# A minibinder against a Parabacteroides RelE/ParE family toxin

The target was a type II toxin-antitoxin system RelE/ParE family toxin from Parabacteroides.

Target sequence: MEARPTQKQVITSSLFWESYDNVYVQGLDLFGFYQAELYANKIKSILYELDQTYPYYPECRHLATKSRMYRNIILDSHLIIYRITEERIEVLDIVHSASSMRKIKKTRNIHIE

Starting binder sequence: MSQLKDKKYRKAFLAALADLKEASDKADLSLSELREAAQYFFEKAAKNTKDDPELLKVIKKYVFEKADYLYKEKLKRQ

Predicted starting complex, target first:
């Protein structure tokens, strides 16, 4: 089996971007512009590299599968939830790290064309 | 701040920030040029928002803060 990861296309859901906008605006309100910008840039950098880094994030424990396809990226206050399919990486949503198990489990139902 | 929870105005505001970032990436702009671009993109966002003076002040504040931020980030790369 090949030791190097295969680069895969990354597709993001429209729901992810709505949630991202909420995260950014809340950051402005709570922490001010500079901190909101740092956090936003960190998120965008992670997504930019995800076509190569997708194998290295831990499984989302609320969405356990045999293939371990559901992964989460752990940020200071949020989780980015994505799934690995044969063809591509599908970024589903960004949720607060204190989100309920039910909310996290529902991300598997997010459809991406 | 909570006024940006309205998705319509939030979209216009975030578009102005994105446009300013794009302008900054395409050219080596001085601080005064970035602030001129901020005024331009703020006015563009203001055309498509509710005529709410307090909301417009908040949007303008953050668009100009973005300009100053982009300039400071450029200096770090030199």
């Amino acid at each position: 089996m090949e030791a190097r990861p295969t680069q895969k296309q990354v597709i993001t859901s429209s729901l992810f971007w709505e949630s991202y906008d909420n995260v950014y605006v809340q950051g402005l309100d709570l922490f001010g512009f500079y901190q909101a910008e740092l956090y936003a840039n960190k998120i965008k950098s992670i997504l930019y590299e995800l076509d190569q880094t997708y194998p290295y994030y831990p499984e989302c424990r609320h969405l356990a599968t045999k293939s371990r396809m559901y992964r989460n990226i752990i940020l200071d206050s949020h989780l980015i939830i994505y799934r690995i399919t044969e063809e591509r990486i599908e970024v589903l949503d960004i949720v607060h790290s204190a989100s309920s198990m039910r909310k996290i489990k529902k991300t598997r139902n997010i459809h991406i064309e | 701040m909570s006024q940006l929870k309205d998705k319509k105005y939030r979209k216009a505001f975030l578009a102005a920030l994105a446009d300013l970032k794009e302008a900054s990436d395409k050219a080596d702009l001085s601080l005064s040029e970035l602030r001129e671009a901020a005024q331009y993109f703020f006015e563009k966002a203001a055309k498509n928002t509710k005529d709410d003076p307090e909301l417009l002040k908040v949007i303008k504040k953050y668009v100009f803060e973005k300009a100053d931020y982009l300039y400071k980030e450029k200096l770090k790369r030199q």

All structures, and every gain, loss or lack of effect, were computed rather than measured.

## The binder's first and third helices

The first step changed binder leucine 17 to valine and tyrosine 69 to phenylalanine. Leu17, in helix 1, had rested on target Tyr24; Tyr69, in helix 3, had met target Phe33, Tyr34 and Glu37 and hydrogen-bonded to Asn41. The mutant was predicted to bind less avidly than the start, which remained the working design. It could not be placed reliably on the target. The shorter side chain or the missing hydroxyl may have been responsible.

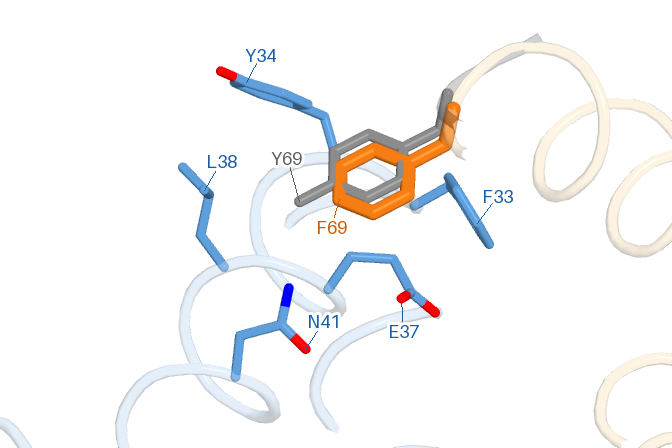
Tyrosine 69 to phenylalanine, with the old side chain gray, the new one orange and target residues, including Phe33, Tyr34, Glu37 and Asn41, blue. Only one of the repeated predictions is pictured each time, with dashes for its possible hydrogen bonds; the description keeps to bonds found in a majority of the models.

Next, binder lysine 66 was changed to isoleucine. This helix 3 lysine had lain against target Phe33 and formed a salt bridge with Glu37. The change was predicted to be unfavorable for binding. No dependable arrangement of the complex emerged; perhaps the branched side chain gave up the charge pair without fitting well enough to compensate.

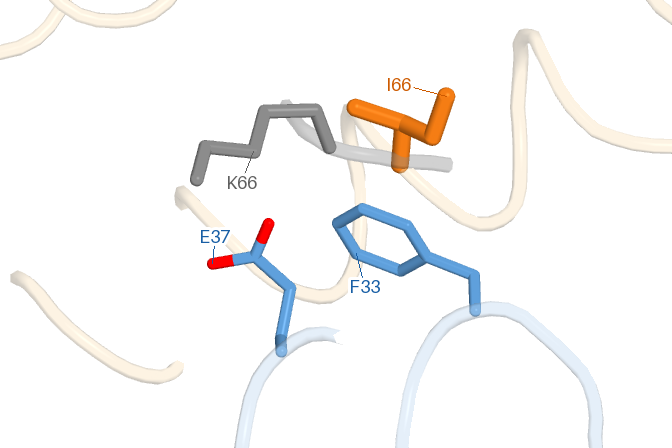
Lysine 66 to isoleucine, beside target Phe33 and Glu37.

Binder methionine 1 to phenylalanine was paired with arginine 10 to asparagine. Met1, in the N-terminal loop, had touched target Asp29, while Arg10, in helix 1, had met target Val25 and hydrogen-bonded to Asn22. The computed outcome was negative for binding. The binder's placement was uncertain, though asparagine may have been too short to reach arginine's partners.

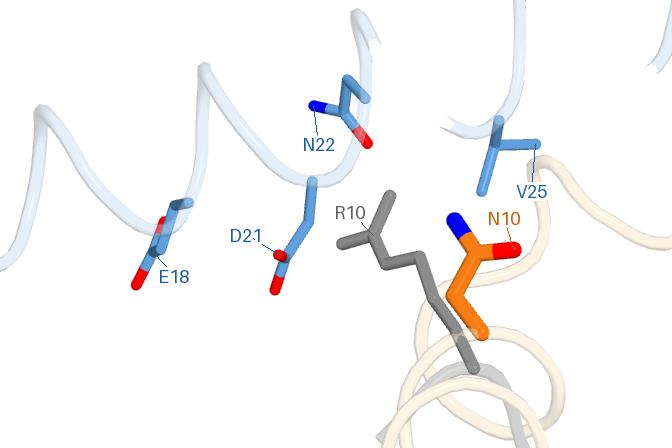
Arginine 10 to asparagine, near target Asp21, Asn22 and Val25.

Binder lysine 66, the partner of target Phe33 and Glu37, was then changed to phenylalanine. This yielded a tighter predicted binder, which became the working design. Phe66 lay against both residues without the salt bridge. Elsewhere, binder Met1 reached target Val25 and binder Lys7 paired with target Glu18, while binder Leu17 left target Tyr24 and binder Tyr69 lost its hydrogen bond. Since isoleucine had fared poorly, the benefit probably came from a flat ring beside target Phe33 rather than from hydrophobicity alone.

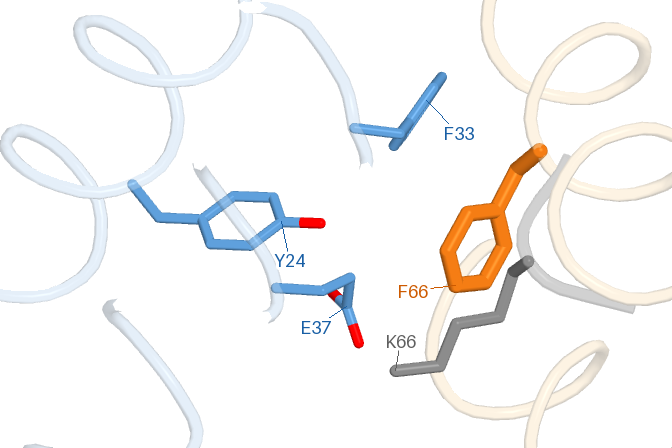
Lysine 66 to phenylalanine, with target Tyr24, Phe33 and Glu37.

## Around target Phe33

The next step changed binder lysine 21 to glutamine and tyrosine 62 to histidine. Lys21, in helix 1, had only grazed target Glu37; Tyr62, in helix 3, had covered target Leu28 and Phe33. The mutant was expected to bind less avidly than the working design. Gln21 stayed peripheral and His62 scarcely reached either partner, suggesting that a smaller, more polar ring suited this nonpolar patch poorly.

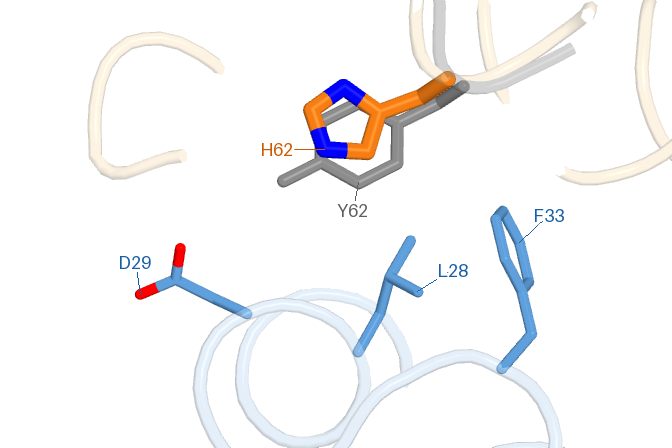
Tyrosine 62 to histidine, near target Leu28, Asp29 and Phe33.

In binder helix 3, proline 53 to glutamine accompanied phenylalanine 66 to tyrosine. Pro53 had made no lasting contact, whereas Phe66 had met target Phe33 and Glu37. The pair was predicted to be neutral for binding and was not kept. Gln53 stayed off the target, and Tyr66 retained only target Phe33, consistent with the aromatic contact mattering most.

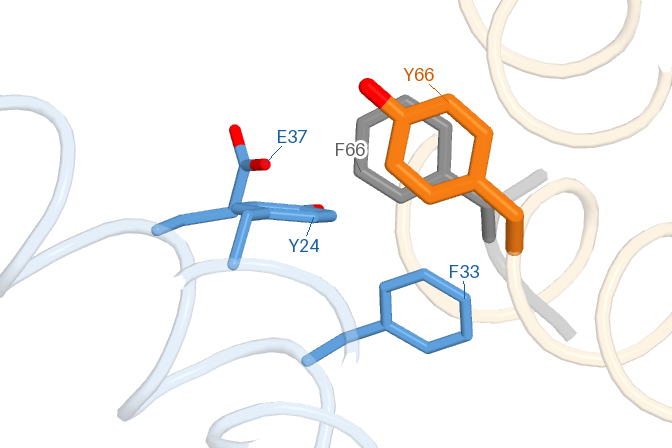
Phenylalanine 66 to tyrosine, with target Tyr24, Phe33 and Glu37.

## Around target Val25

Binder arginine 10 was changed to leucine and tyrosine 62 to phenylalanine. Arg10 had lain along target Asp21 and Val25 and hydrogen-bonded to Asn22; Tyr62 had covered target Leu28 and Phe33. Computed binding was flat, and the working design stood. Leu10 merely brushed the target, Phe62 kept both contacts, and binder Ser2 gained hydrogen bonds to target Asp29 as binder Leu4 and Leu14 left target Val25. Gains may have offset losses, and the hydroxyl at position 62 appeared dispensable for packing.

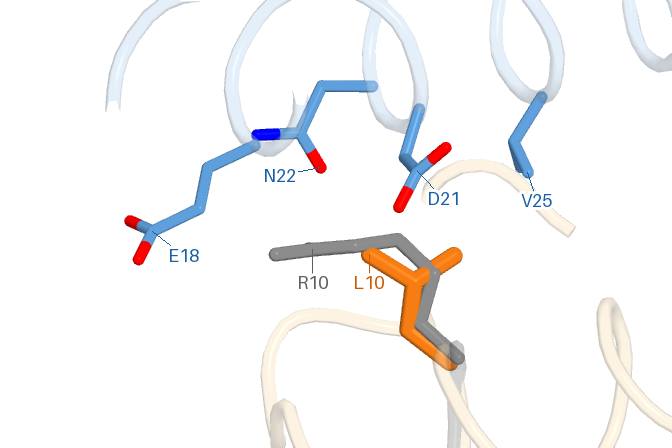
Arginine 10 to leucine, near target Asp21, Asn22 and Val25.

Binder methionine 1 to tryptophan came with arginine 10 to phenylalanine. Both old residues had touched target Val25, with Met1 making a backbone hydrogen bond to target Asp29 and Arg10 bonding to target Asn22. The changes yielded a much looser predicted binder. Both rings found contacts, Trp1 reaching target Leu28, but those hydrogen bonds disappeared and binder Leu14 left target Val25. Added bulk apparently could not replace well-placed polar interactions.

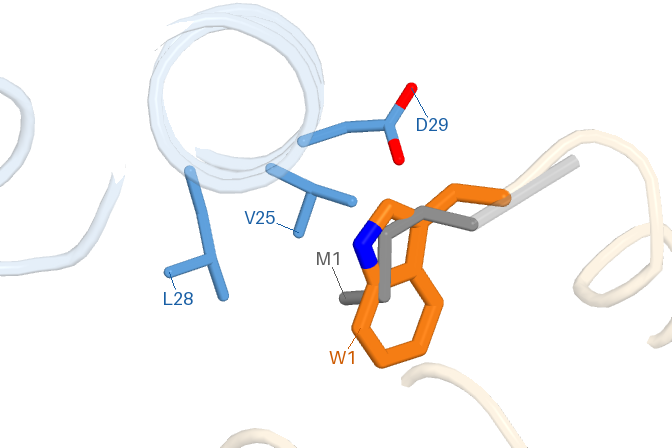
Methionine 1 to tryptophan, beside target Val25, Leu28 and Asp29.

Binder leucine 14 was changed to tyrosine and glutamate 73 to isoleucine. Leu14, in helix 1, had sat among target Asp21, Tyr24 and Val25; Glu73, in helix 3, had skimmed target Tyr34. The mutant was predicted to bind less avidly. Tyr14 lost target Val25 and Ile73 had no stable partner. At target Asp29, binder Tyr62 gained a hydrogen bond while binder Met1 lost its own. The larger ring at position 14 may have shifted the fit.

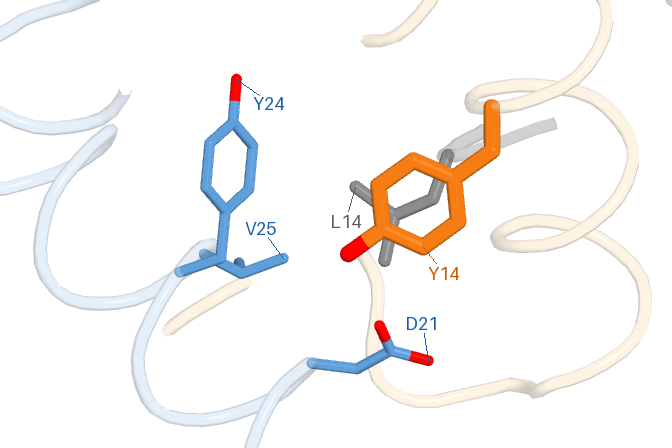
Leucine 14 to tyrosine, among target Asp21, Tyr24 and Val25.

Another step combined binder methionine 1 to tyrosine with tyrosine 69 to leucine. Met1 had engaged target Val25 and Asp29, and Tyr69 had spanned target Phe33, Tyr34 and Glu37. The combination was predicted to be strongly unfavorable for binding. Without a trustworthy model of the complex, the cause remained open, although leucine plausibly covered the target's aromatic pair less well.

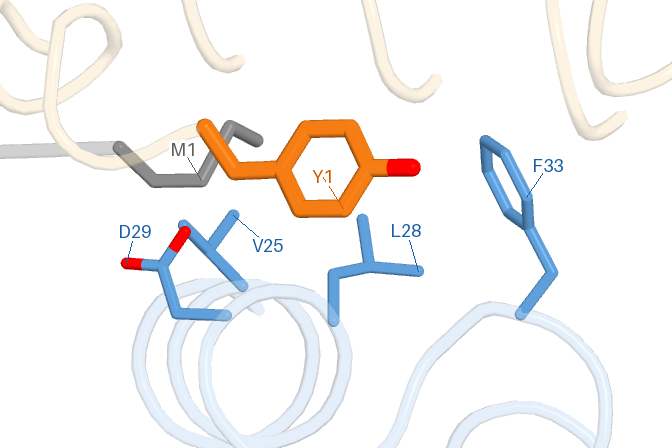
Methionine 1 to tyrosine, near target Val25, Leu28, Asp29 and Phe33.

## The binder's periphery

Binder lysine 74, a helix 3 residue with no persistent target contact, was changed to arginine. The computed outcome was flat for binding, and the change was dropped. Arg74 also stayed clear of the target, so exchanging one positive side chain for another presumably altered little.

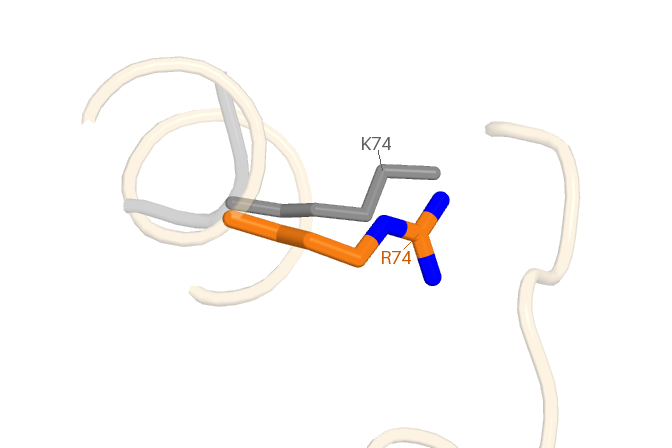
Lysine 74 to arginine, with no target residue close enough to draw.

Binder serine 2 was changed to lysine in the loop, and asparagine 48 to isoleucine in helix 2. Neither old residue had consistently touched the target. The pair yielded a tighter predicted binder and entered the working design. Neither new residue held a contact, although binder Met1 now reached target Leu28. Direct contacts did not explain the gain, and neither change could be credited alone.

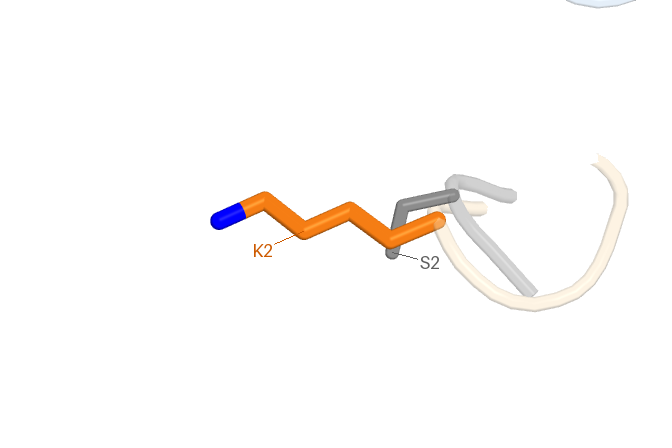
Serine 2 to lysine, with no target residue close enough to draw.

## The target's helical face from Glu18 to Glu37

Binder phenylalanine 13, which had rested on target Val25 and Leu28 from helix 1, was changed to valine. The mutant was expected to bind far less avidly. Val13 made no lasting contact, binder Met1 lost the same two partners, and binder Lys7 no longer lay against target Glu18. The large ring probably anchored this patch and steadied its neighbors.

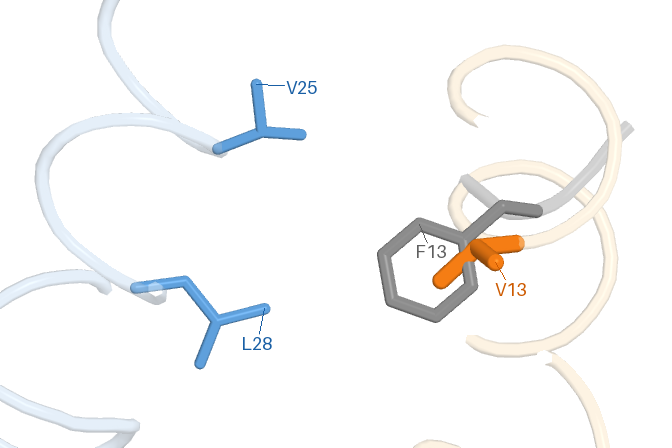
Phenylalanine 13 to valine, beside target Val25 and Leu28.

Binder lysine 7 to arginine accompanied leucine 55 to alanine. Lys7, in helix 1, had formed a salt bridge with target Glu18; Leu55, in helix 3, had lain outside the interface. The pair was predicted to be favorable for binding and was carried forward. Arg7 kept the bridge, Ala55 stayed off the target, and binder Leu4 eased away from target Val25. Arginine's broad guanidinium group may have held the carboxylate better, but the contacts did not settle which change helped.

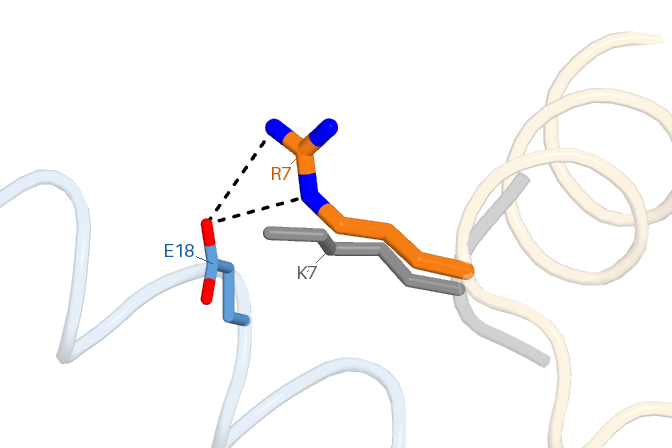
Lysine 7 to arginine, beside target Glu18.

Binder arginine 7 and phenylalanine 66 were then both returned to lysine. Arg7 had paired with target Glu18, and Phe66 had met target Phe33 and Glu37. The computed outcome was strongly negative for binding. Each lysine formed a salt bridge with its neighboring glutamate, and Lys66 still touched target Phe33. The loss agreed with the earlier preference for a ring at position 66, though position 7 may have contributed.

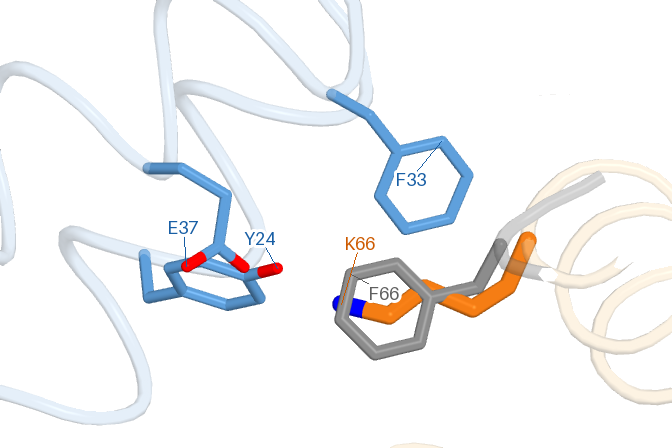
Phenylalanine 66 to lysine, with target Tyr24, Phe33 and Glu37.

Binder leucine 4 was changed to histidine and arginine 7 to threonine. Leu4, in the loop, had grazed target Val25, while Arg7 had held target Glu18. This yielded a much looser predicted binder. Neither new residue engaged the target, and binder Met1 lost target Leu28, although binder Tyr62 gained a hydrogen bond to target Asp29. Short, uncharged threonine could not preserve the salt bridge, which likely explained part of the loss.

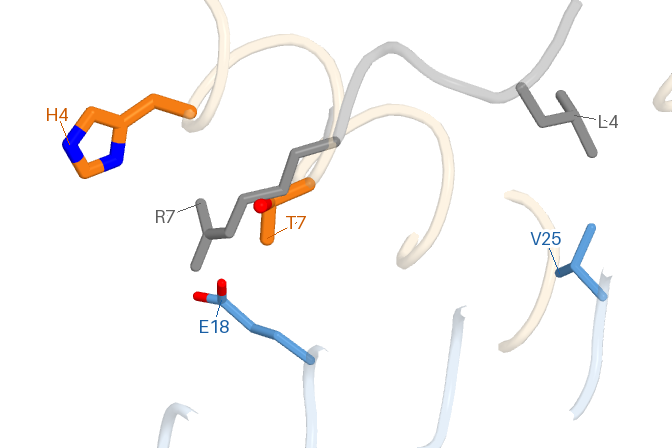
Arginine 7 to threonine and leucine 4 to histidine, with target Glu18 and Val25.

Binder tyrosine 62, lying over target Leu28 and Phe33, was changed to arginine. The mutant was predicted to bind less avidly. Arg62 traded both contacts for a salt bridge with target Asp29, and binder Leu17 lost touch with target Phe33. The charge pair seemed worth less than covering the nonpolar surface.

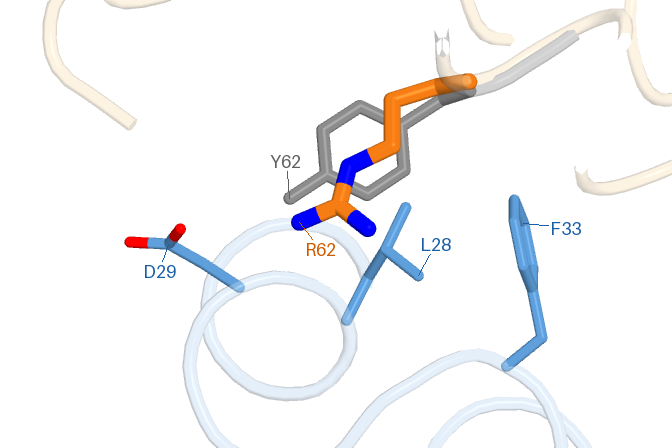
Tyrosine 62 to arginine, near target Leu28, Asp29 and Phe33.

## The whole interface

The best design carried serine 2 to lysine, lysine 7 to arginine, asparagine 48 to isoleucine, leucine 55 to alanine and lysine 66 to phenylalanine. It was predicted to bind far better than the start, with a confidently modelled interface.

Final binder sequence: MKQLKDRKYRKAFLAALADLKEASDKADLSLSELREAAQYFFEKAAKITKDDPEALKVIKKYVFEFADYLYKEKLKRQ

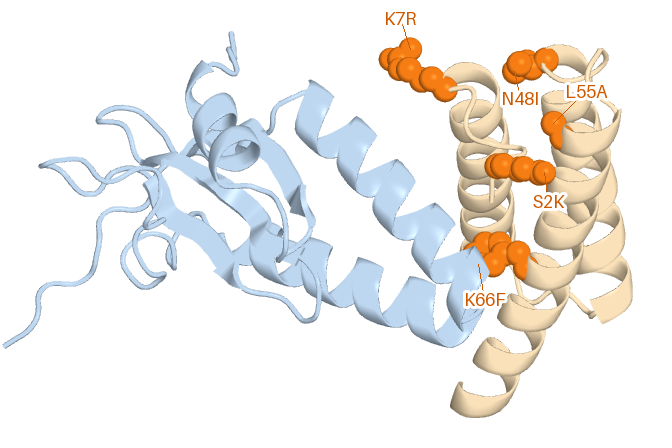
The final complex, with the target pale blue, the binder pale orange and side chains that differ from the start as orange spheres.

The predictions favored aromatic binder residues over the target's nonpolar surface: Phe13 on target Val25 and Leu28, and phenylalanine or tyrosine at positions 62 and 66 around target Phe33. Binder Leu17, Glu65 and Tyr69 also met that ring, and binder Leu14 fitted beside target Tyr24 and Val25. Toward the binder's N-terminus, long, flexible side chains were favored, though tested only in paired changes: Arg7 for target Glu18, Arg10 for target Asn22 (with leucine tolerated in one pairing), and Met1 across target Val25, Leu28 and Asp29.

The predictions argued against shrinking the binder's aromatic residues, trading them for salt bridges or removing the positive charge at position 7. Less certainly, they also disfavored bulky rings at positions 1, 10 and 14.